# Reading a Helical Binder's Interface on Ribosomal Protein uL24

## The surface being covered

The surface at stake is a mixed one. Several acidic side chains sit on strands and nearby loops, with a few basic ones among them. Next to them lies a more greasy patch, built from a histidine, isoleucines and a leucine, and a loop near the end of the chain that carries more acids. The target is the large ribosomal subunit protein uL24 from a Chloroflexota bacterium, possibly only one domain of it. The binder is a 79-residue minibinder that meets this surface with two helices.

Target sequence: MAAKIKKDDTVQILSGRDRGRRGDVRHIINKKGRAIVDGLNIVKRHRRSRSAQEASEIVEMESPIDLSNLSLVCHICDKPTRVGFRFLNDERKVRFCKRCEESID

Starting binder sequence: GDEEAEERYERYRRMIRRVKRALRRLTREIKRIKAALKATDDPRERARLQREMAAIRAILRRLIRLLYRLKRLARAAMQ

Structure prediction before any mutation:
Amino acid sequence: MAAKIKKDDTVQILSGRDRGRRGDVRHIINKKGRAIVDGLNIVKRHRRSRSAQEASEIVEMESPIDLSNLSLVCHICDKPTRVGFRFLNDERKVRFCKRCEESID
Amino acid sequence: GDEEAEERYERYRRMIRRVKRALRRLTREIKRIKAALKATDDPRERARLQREMAAIRAILRRLIRLLYRLKRLARAAMQ
Repeated sequence: MAAKIKKDDTVQILSGRDRGRRGDVRHIINKKGRAIVDGLNIVKRHRRSRSAQEASEIVEMESPIDLSNLSLVCHICDKPTRVGFRFLNDERKVRFCKRCEESID
Repeated sequence: GDEEAEERYERYRRMIRRVKRALRRLTREIKRIKAALKATDDPRERARLQREMAAIRAILRRLIRLLYRLKRLARAAMQ
């Protein structure tokens, strides 16, 4: 089926500690129905070098977010929205915002 | 170096913000035209309004393509 959320879309997280925050999609993990979103769902991890006796370091990275917890932010009306699909005059299938009813592709 | 990449990134982000403002302005115009279409039964006026709305939608499509291109450029600048 056609994808409702794609790379470089702006999305809003719907629940959890980042609820209501927005970010741009870095990439989609299709096999698990998840996305990496810039600046969202950041976790801290301790890493230790196995090759040297150096102190552990803390690395921050975005952890995957389930697509069901993301809503597309329409770049036309600037609101979280549900996405529909329709065909343009040139027969290209495009997404449209169900809130403002304009094409978003 | 890294400072130059950051400057390019911020330049692209500024352009993205300008495009988003233009999109919002054009969306307000489409809303105005839709309201005017509901207020008139005159076929000539309705045809004029529909042509104006189609012209605005053509501009919207171009700005949407530009928006995504700018996002790709901003991401590439940080790689």

Every structure and every verdict on binding below came from a structure prediction model, and none was measured in the lab.

In the starting model, helix 1 of the binder placed Arg13 in a salt bridge with target Asp24, Lys34 in another with target Glu102, and Leu23 and Thr27 against target His75 and Ile76. On helix 2, binder Ile64 and Leu67 packed on target His75. Tyr68, Lys71 and Arg75 ran along the acidic strands, and Arg57 bridged to target Glu102.

Each mutant was built on the running best and replaced it only if it was predicted to bind better.

## The far end of helix 2

The first mutant combined R24K and R75Y. Predicted call: reduced binding. Binder Arg75 had formed salt bridges with target Asp8 and Asp38, hydrogen-bonded to the backbone of Val25 and packed on Arg26. Tyr75 kept only the packing on Arg26. Tyrosine carries no charge, so the lost salt bridges probably mattered. Residue 24 on helix 1 had no steady contact before or after. The starting design remained the running best.

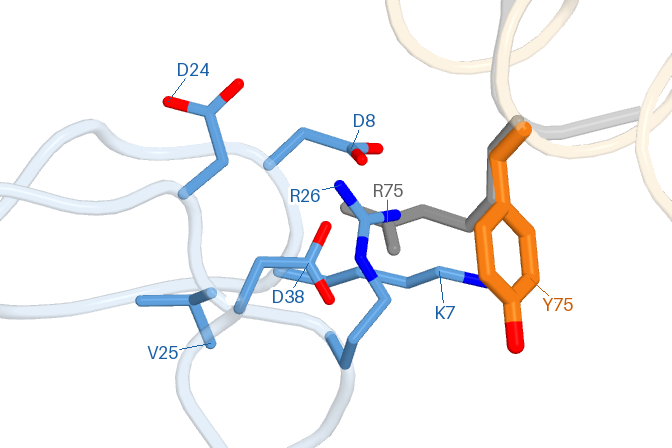
Close-up of R75Y, with the old side chain in gray, the new one in orange, and target Lys7, Asp8, Asp24, Val25, Arg26 and Asp38 in blue. Each close-up shows one of several predicted models, with close polar atoms joined by dashes; the text follows the consensus of the predictions, so the two can differ.

The next mutant carried L67F, R72I and R75N. The model suggested that this trio left affinity for the target far lower than before. Binder Leu67 had packed on target His75, Arg72 had only grazed Asp8, and Arg75 had held its acidic neighbors. The model did not settle on a reliable arrangement for the mutant, so its new contacts could not be read. Asparagine is short and neutral, which would fit a loss of Arg75's salt bridges, but the three mutations could not be separated. The running best did not change.

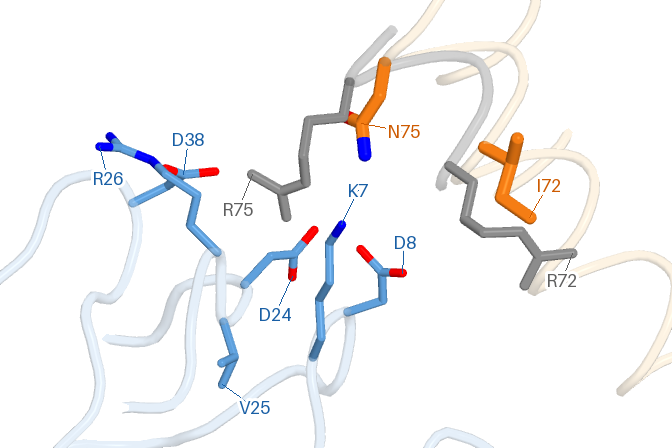
Close-up of R75N and R72I, with target Lys7, Asp8, Asp24, Val25, Arg26 and Asp38.

## The histidine patch and the C-terminal loop

K20I and I64N came next, one on each helix. As I see it, the pair was a predicted gain for binding. Binder Lys20 had touched nothing steadily, while Ile20 packed on target His75. Ile64 had packed on His75, Ile104 and Asp105. Asn64 kept the last two and added hydrogen bonds to His75 and to the backbone of Ser103 and Asp105, which a polar side chain can make and isoleucine cannot. Binder Arg24 also reached the backbone of His75 and Ile76 and packed on Ile76, while Tyr68 left His75 and Lys71 lost its salt bridge with Asp24. The credit could not be divided, but both mutations were carried forward in a new running best.

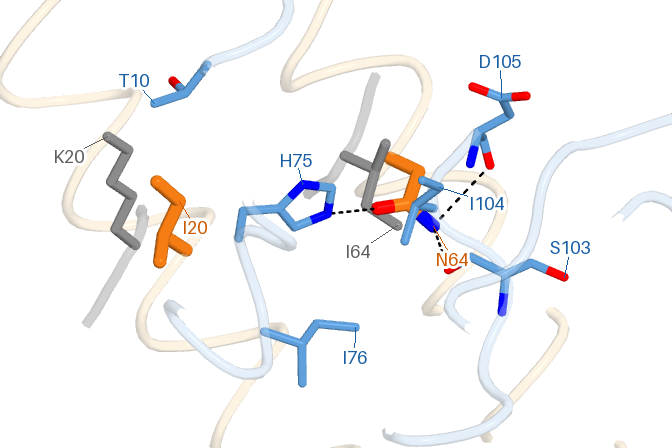
Close-up of I64N and K20I, with target Thr10, His75, Ile76, Ser103, Ile104 and Asp105.

K34R and R75K were then tried together, each trading one basic residue for another. With both in place, the complex with the target was predicted to be much less stable. Binder Arg34 bridged both target Glu101 and Glu102, where Lys34 had held only Glu102. Lys75 kept its salt bridge with Asp8 and its bond to the backbone of Val25, but lost Asp38 and the packing on Arg26. Positive charge alone was perhaps not enough at position 75, though the mutant did not isolate that change. The running best stood.

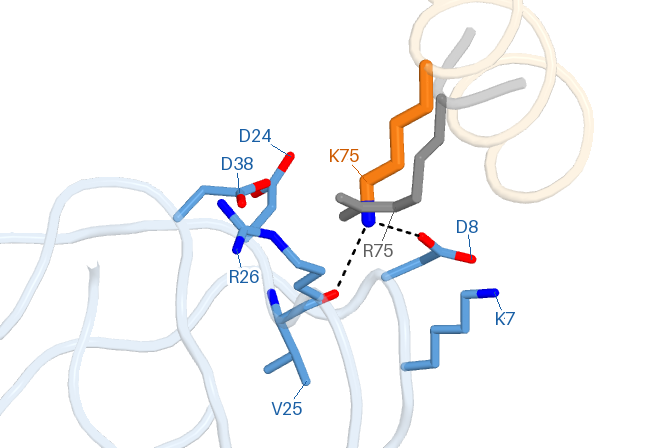
Close-up of R75K, with target Lys7, Asp8, Asp24, Val25, Arg26 and Asp38.

Another mutant joined R24Q, N64H and R72K. The calculations indicated that it strongly disfavored complex formation with the target. Binder Gln24 kept its bond to the backbone of His75 but lost Ile76. His64 still bonded to target His75 and the backbone of Ser103, and packed on His75, Ile104 and Asp105, but it lost the bond to the backbone of Asp105. Lys72 grazed Asp8 just as Arg72 had, and Ile30 no longer packed on Glu102. These modest losses did not explain so large a predicted drop. The mutant was set aside.

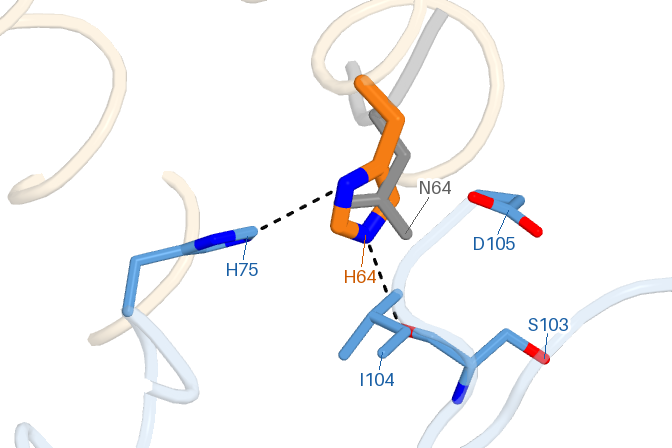
Close-up of N64H, with target His75, Ser103, Ile104 and Asp105.

R24Q returned in new company, with T27H and L60M. Taken together, the three may well have bound the target more tightly than the running best, by the model's prediction. Binder Gln24 kept the backbone of His75 and the packing on Ile76, losing only the bond to the backbone of Ile76. Thr27 had packed on Ile76 alone, whereas His27 also covered Cys100 and Glu102, plausibly because its ring is larger. Met60 packed on Ile76, where Leu60 had merely brushed Glu102. Lys34 switched its salt bridge from Glu102 to Glu101, and Ile30 lost its contact with Glu102. No single mutation could claim the gain, and all three were carried into the new running best.

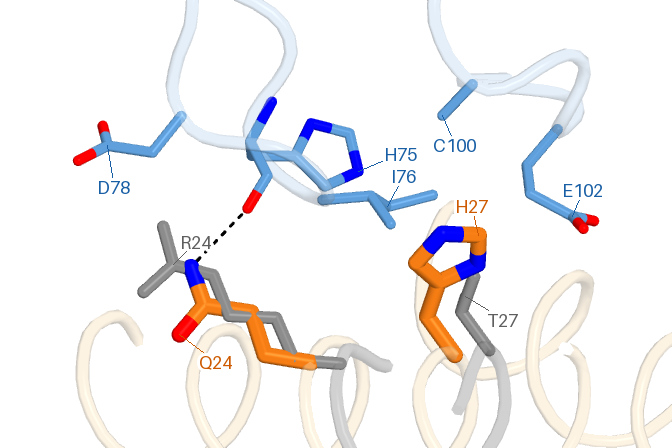
Close-up of R24Q and T27H, with target His75, Ile76, Asp78, Cys100 and Glu102.

H27P and K71T followed. Predicted call: greatly reduced binding. Binder His27 had covered Ile76, Cys100 and Glu102, and Lys71 had bonded to the backbone of Asp8 and to Thr10 while packing on Asp8. The mutant's placement was too uncertain to read any replacement contacts. Proline fits poorly inside a helix, a likely reason for trouble, but the shorter, uncharged Thr71 may have contributed too. The running best was retained.

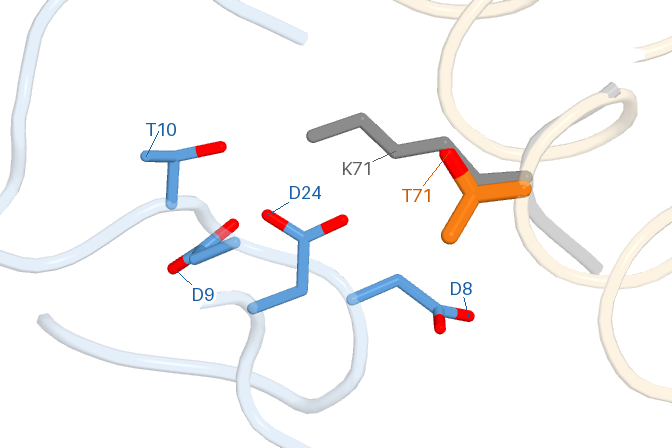
Close-up of K71T, laid onto the earlier design's pose, with target Asp8, Asp9, Thr10 and Asp24.

## Tyr68 and the middle of helix 2

R61T and Y68S shortened two side chains on helix 2. The model suggested that they left affinity for the target about where it was. Binder Arg61 had packed on Leu88, and Thr61 only skimmed Leu88, Arg92 and Asp105. Tyr68 had packed on Asp8 and bonded to Asp9 and Arg95, and Ser68 held nothing steadily. Asn64 lost the backbone of Asp105, and Lys71 lost Thr10. Against this, His27 bonded to Glu102, Met60 packed on Glu102, and Arg65 bridged to Asp90, so gains elsewhere may have offset the losses. The running best was kept.

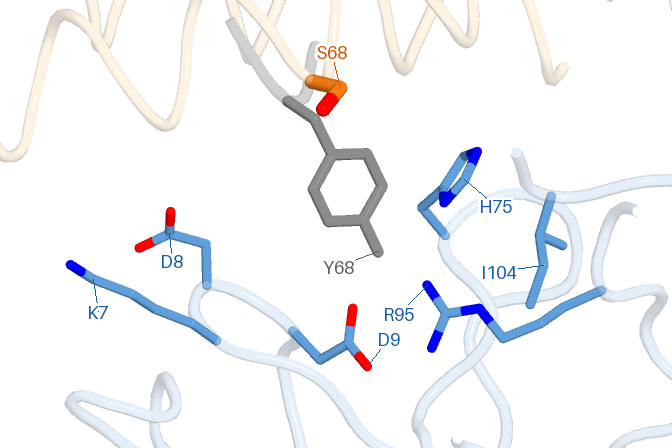
Close-up of Y68S, with target Lys7, Asp8, Asp9, His75, Arg95 and Ile104.

R61K, L67V and Y68W were combined next. As I see it, this was a predicted loss for binding. Binder Lys61 still packed on Leu88. Trp68 packed on Asp8, Asp9 and Asp105 and bonded to the backbone of Ile104, but gave up the hydrogen bonds to Asp9 and Arg95. Val67 no longer held His75, perhaps because valine is smaller than leucine. His27 and Met60 gained contacts with Glu102, while Asn64 lost the backbone of Asp105, Lys71 lost Thr10, and Arg75 lost its packing on Arg26. The running best was unchanged.

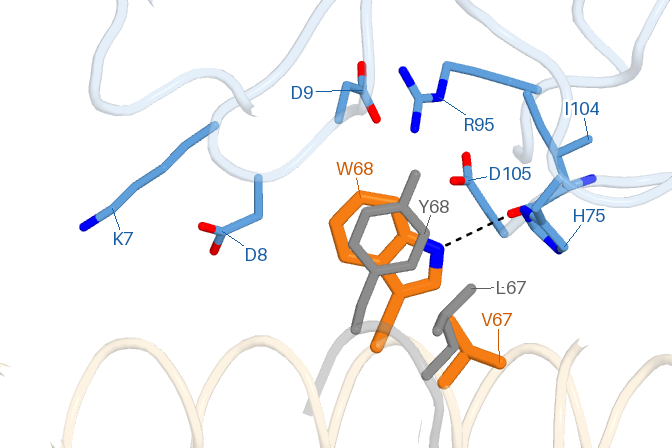
Close-up of Y68W and L67V, with target Lys7, Asp8, Asp9, His75, Arg95, Ile104 and Asp105.

## Where both helices meet the greasy patch

Q24R, H27T and N64I restored older residues at three positions. With them, the complex with the target was predicted to be less stable. Binder Arg24 regained the backbone of Ile76, but Thr27 lost Cys100 and Glu102, and Lys34 lost its salt bridge with Glu101. Ile64 still packed on Ile104 and Asp105, but every hydrogen bond Asn64 had made was gone, as expected of a nonpolar side chain. The mutant was not carried forward.

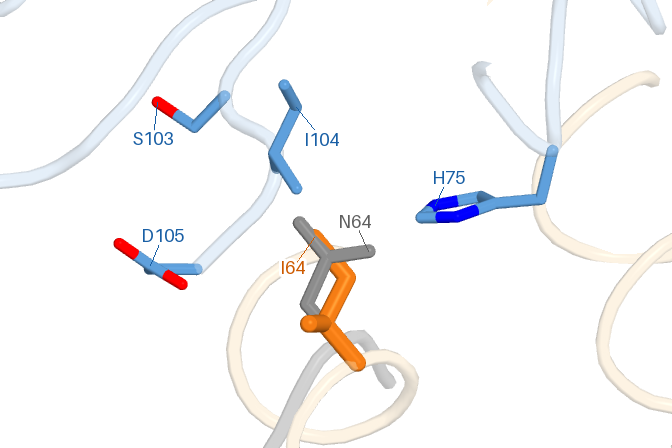
Close-up of N64I, with target His75, Ser103, Ile104 and Asp105.

R61F and L67E were paired in another mutant. The calculations indicated that they strongly disfavored complex formation with the target. Yet binder Phe61 packed on both Leu88 and Asp105, and Glu67 kept its packing on His75 and added a hydrogen bond to it. The only listed loss was the salt bridge between Lys34 and Glu101. The contacts did not explain the size of the predicted drop. The running best held.

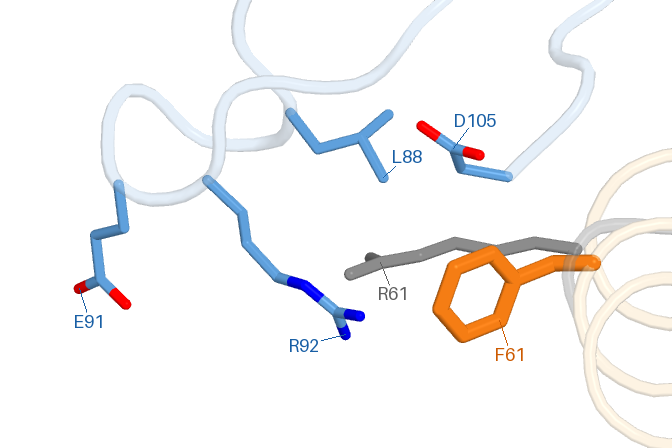
Close-up of R61F, with target Leu88, Glu91, Arg92 and Asp105.

L23S and Y68F each changed a residue facing the target. Together they may well have bound it about as tightly as the running best, by prediction. Binder Ser23 grazed His75 and Ile76 just as Leu23 had. Phe68 kept the packing on Asp8 but lost the hydrogen bonds to Asp9 and Arg95, and His27 lost Cys100. Those two bonds of Tyr68 probably added little in the model. The running best stayed in place.

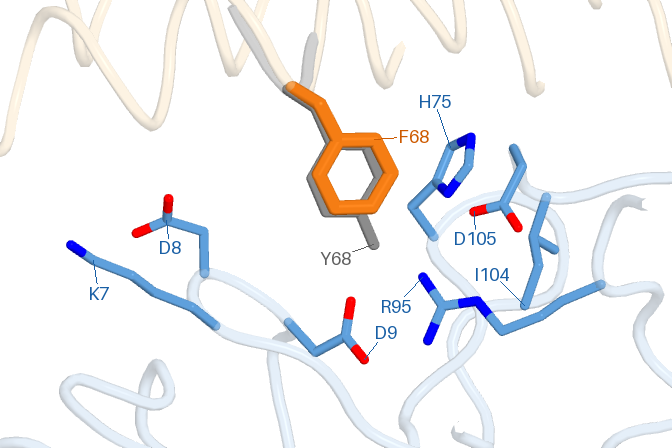
Close-up of Y68F, with target Lys7, Asp8, Asp9, His75, Arg95, Ile104 and Asp105.

Y68F was then paired with R75Y. Predicted call: reduced binding. Binder Phe68 again kept Asp8 and lost Asp9 and Arg95. Tyr75 packed on Lys7 and Arg26 but lost the salt bridges with Asp8 and Asp38 and the bond to the backbone of Val25. Because Y68F had been tolerated alongside L23S, suspicion fell on the missing charge at position 75, though this mutant did not prove it. The running best was retained.

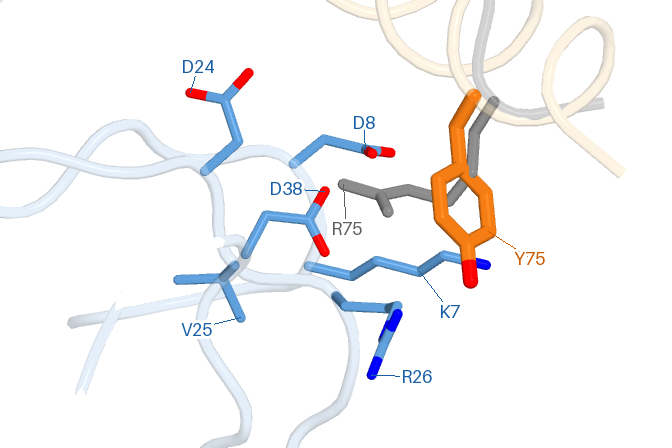
Close-up of R75Y, with target Lys7, Asp8, Asp24, Val25, Arg26 and Asp38.

Q24K, A39G and R61D formed the next mutant. The model suggested that they left affinity for the target about where it was. Binder Lys24 traded the backbone of His75 for a salt bridge with Asp78 and still packed on Ile76. Asp61 gave up Leu88 and bridged to Arg92, a pairing of opposite charges. Residue 39 touched nothing steadily in either form. His27 and Met60 gained contacts with Glu102, and Lys71 lost Thr10. These exchanges may simply have balanced. The mutant did not replace the running best.

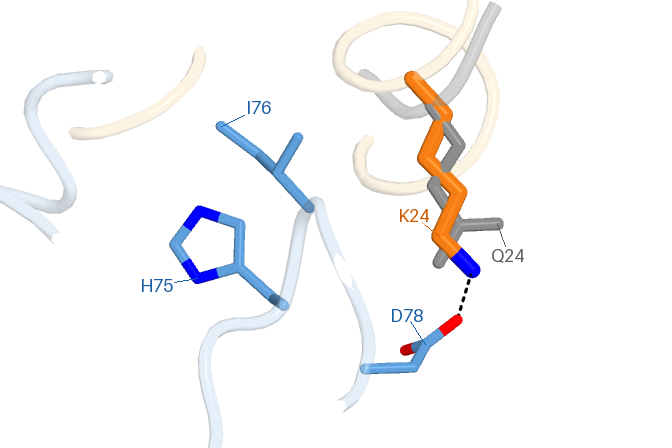
Close-up of Q24K, with target His75, Ile76 and Asp78.

Q24S, N64D and L67Y were tried together. As I see it, this was a large predicted loss for binding. Binder Ser24 only skimmed Ile76. Asp64 kept His75, the packing on Ile104 and Asp105, and the backbone of Asp105, but lost the backbone of Ser103. Tyr67 still packed on His75. Leu23 gained Ile76, His27 and Met60 gained Glu102, and Tyr68 lost its packing on Asp8. A negative charge beside target Asp105 may have been unwelcome, but the mutations were not separated. The running best stood.

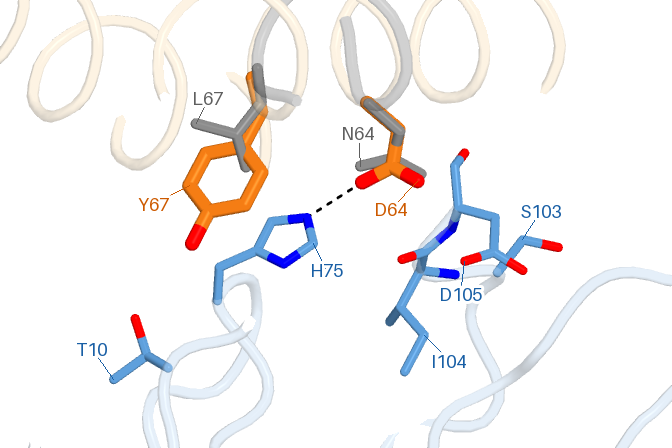
Close-up of N64D and L67Y, with target Thr10, His75, Ser103, Ile104 and Asp105.

L23V and Y68L put two aliphatic residues at the interface. With them, the complex with the target was predicted to be about as stable as before. Binder Val23 packed on His75 and Ile76, which Leu23 had only grazed. Leu68 merely brushed Asp8 and lost both hydrogen bonds. His27 lost Cys100, and Lys34 lost Glu101. The firmer contact at position 23 may have helped cover these losses. The running best remained.

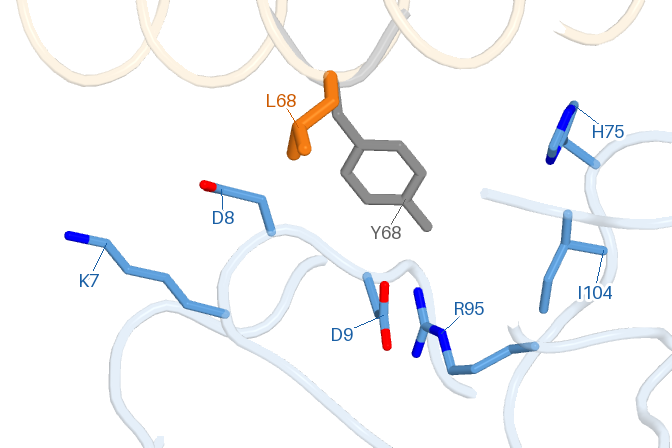
Close-up of Y68L, with target Lys7, Asp8, Asp9, His75, Arg95 and Ile104.

H27T and N64I reappeared, now with A77V. The calculations indicated that the trio disfavored complex formation with the target. Binder Thr27 again kept only Ile76, Ile64 again lost its hydrogen bonds, and Lys34 again lost Glu101. Residue 77 had no steady contact before or after. The earlier predicted loss with H27T and N64I therefore did not seem to depend on Q24R. The nonpolar Ile64 remained a plausible cause, alongside the smaller Thr27. The mutant was set aside.

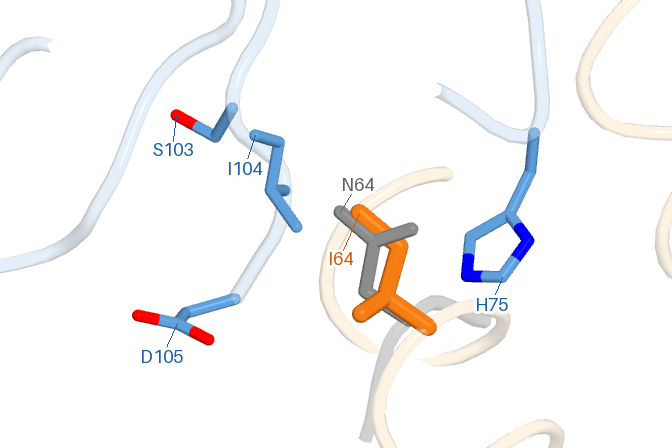
Close-up of N64I, with target His75, Ser103, Ile104 and Asp105.

M60Q, L67I and R72F all fell on helix 2. Taken together, they may well have bound the target less tightly than the running best, by prediction. Binder Gln60 bonded to Glu102 but lost Met60's packing on Ile76, a plausible cost of placing a polar side chain against a greasy one. Ile67 still packed on His75, and Phe72 grazed Asp8 as Arg72 had. His27 gained a bond to Glu102 but lost Cys100, and Lys34 lost Glu101. The running best was unchanged.

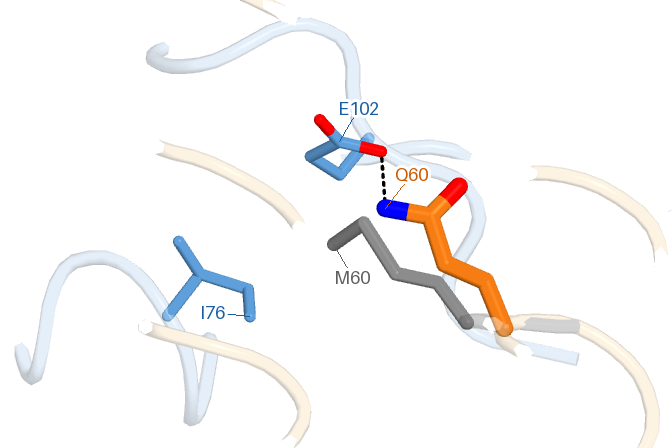
Close-up of M60Q, with target Ile76 and Glu102.

H27F was tried with R61K. Predicted call: binding about the same. Binder Phe27 packed on Ile76, Cys100 and Glu102, exactly as His27 had, which suggests that an aromatic ring was what this spot used. Lys61 kept Leu88 and added a salt bridge with Asp90, though it also sat near the like-charged Arg92. The running best was kept.

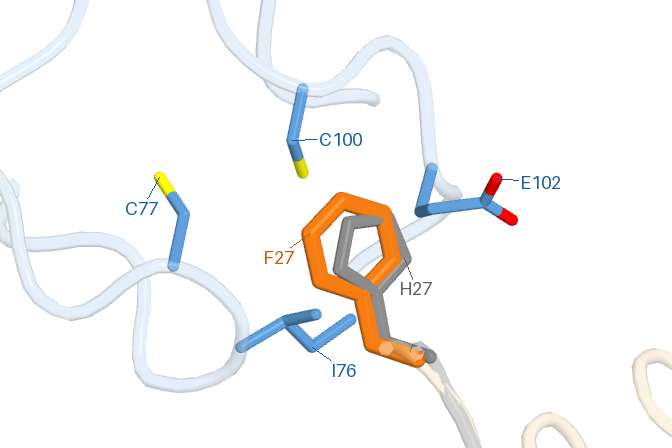
Close-up of H27F, with target Ile76, Cys77, Cys100 and Glu102.

The overall best was therefore the mutant that joined R24Q, T27H and L60M to the earlier K20I and I64N. It was predicted to bind better than the starting design.

Final binder sequence: GDEEAEERYERYRRMIRRVIRALQRLHREIKRIKAALKATDDPRERARLQREMAAIRAIMRRLNRLLYRLKRLARAAMQ

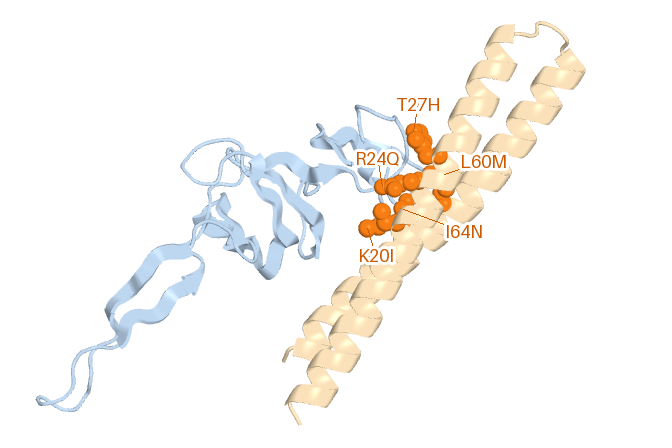
The whole final complex, with the target in pale blue, the binder in pale orange, and the side chains that differ from the start shown as orange spheres.

## What this target wants from a binder

The predictions favored a long, positively charged arginine at binder position 75, among target Asp8, Asp38 and the backbone of Val25. Tyrosine, asparagine and lysine there all appeared in weaker mutants, though never alone. At position 64 they favored asparagine, small and polar, facing His75 and the C-terminal loop. Isoleucine, histidine and aspartate all came with predicted losses, again in company.

Position 27 favored an aromatic side chain over Ile76 and Cys100. Histidine and phenylalanine both served, threonine appeared in weaker mutants, and proline is best avoided. Leucine was the safest choice at position 67, since every replacement tried there came with a predicted loss, even when contact with His75 survived. Met60 suited Ile76 better than glutamine seemed to, and Ile20 offered another contact with His75, though neither was tested alone.

Other positions looked more forgiving. Position 68 accepted serine, phenylalanine or leucine with little predicted change, and position 61 accepted lysine, threonine or aspartate in some combinations. Position 24 tolerated lysine in place of glutamine. Arg13 and Arg57 held salt bridges with acidic target residues and were never varied, so keeping them is the cautious choice. Overall, the predictions favored basic side chains facing the acids, snug greasy or aromatic contacts around His75 and Ile76, and a small polar residue at the C-terminal loop.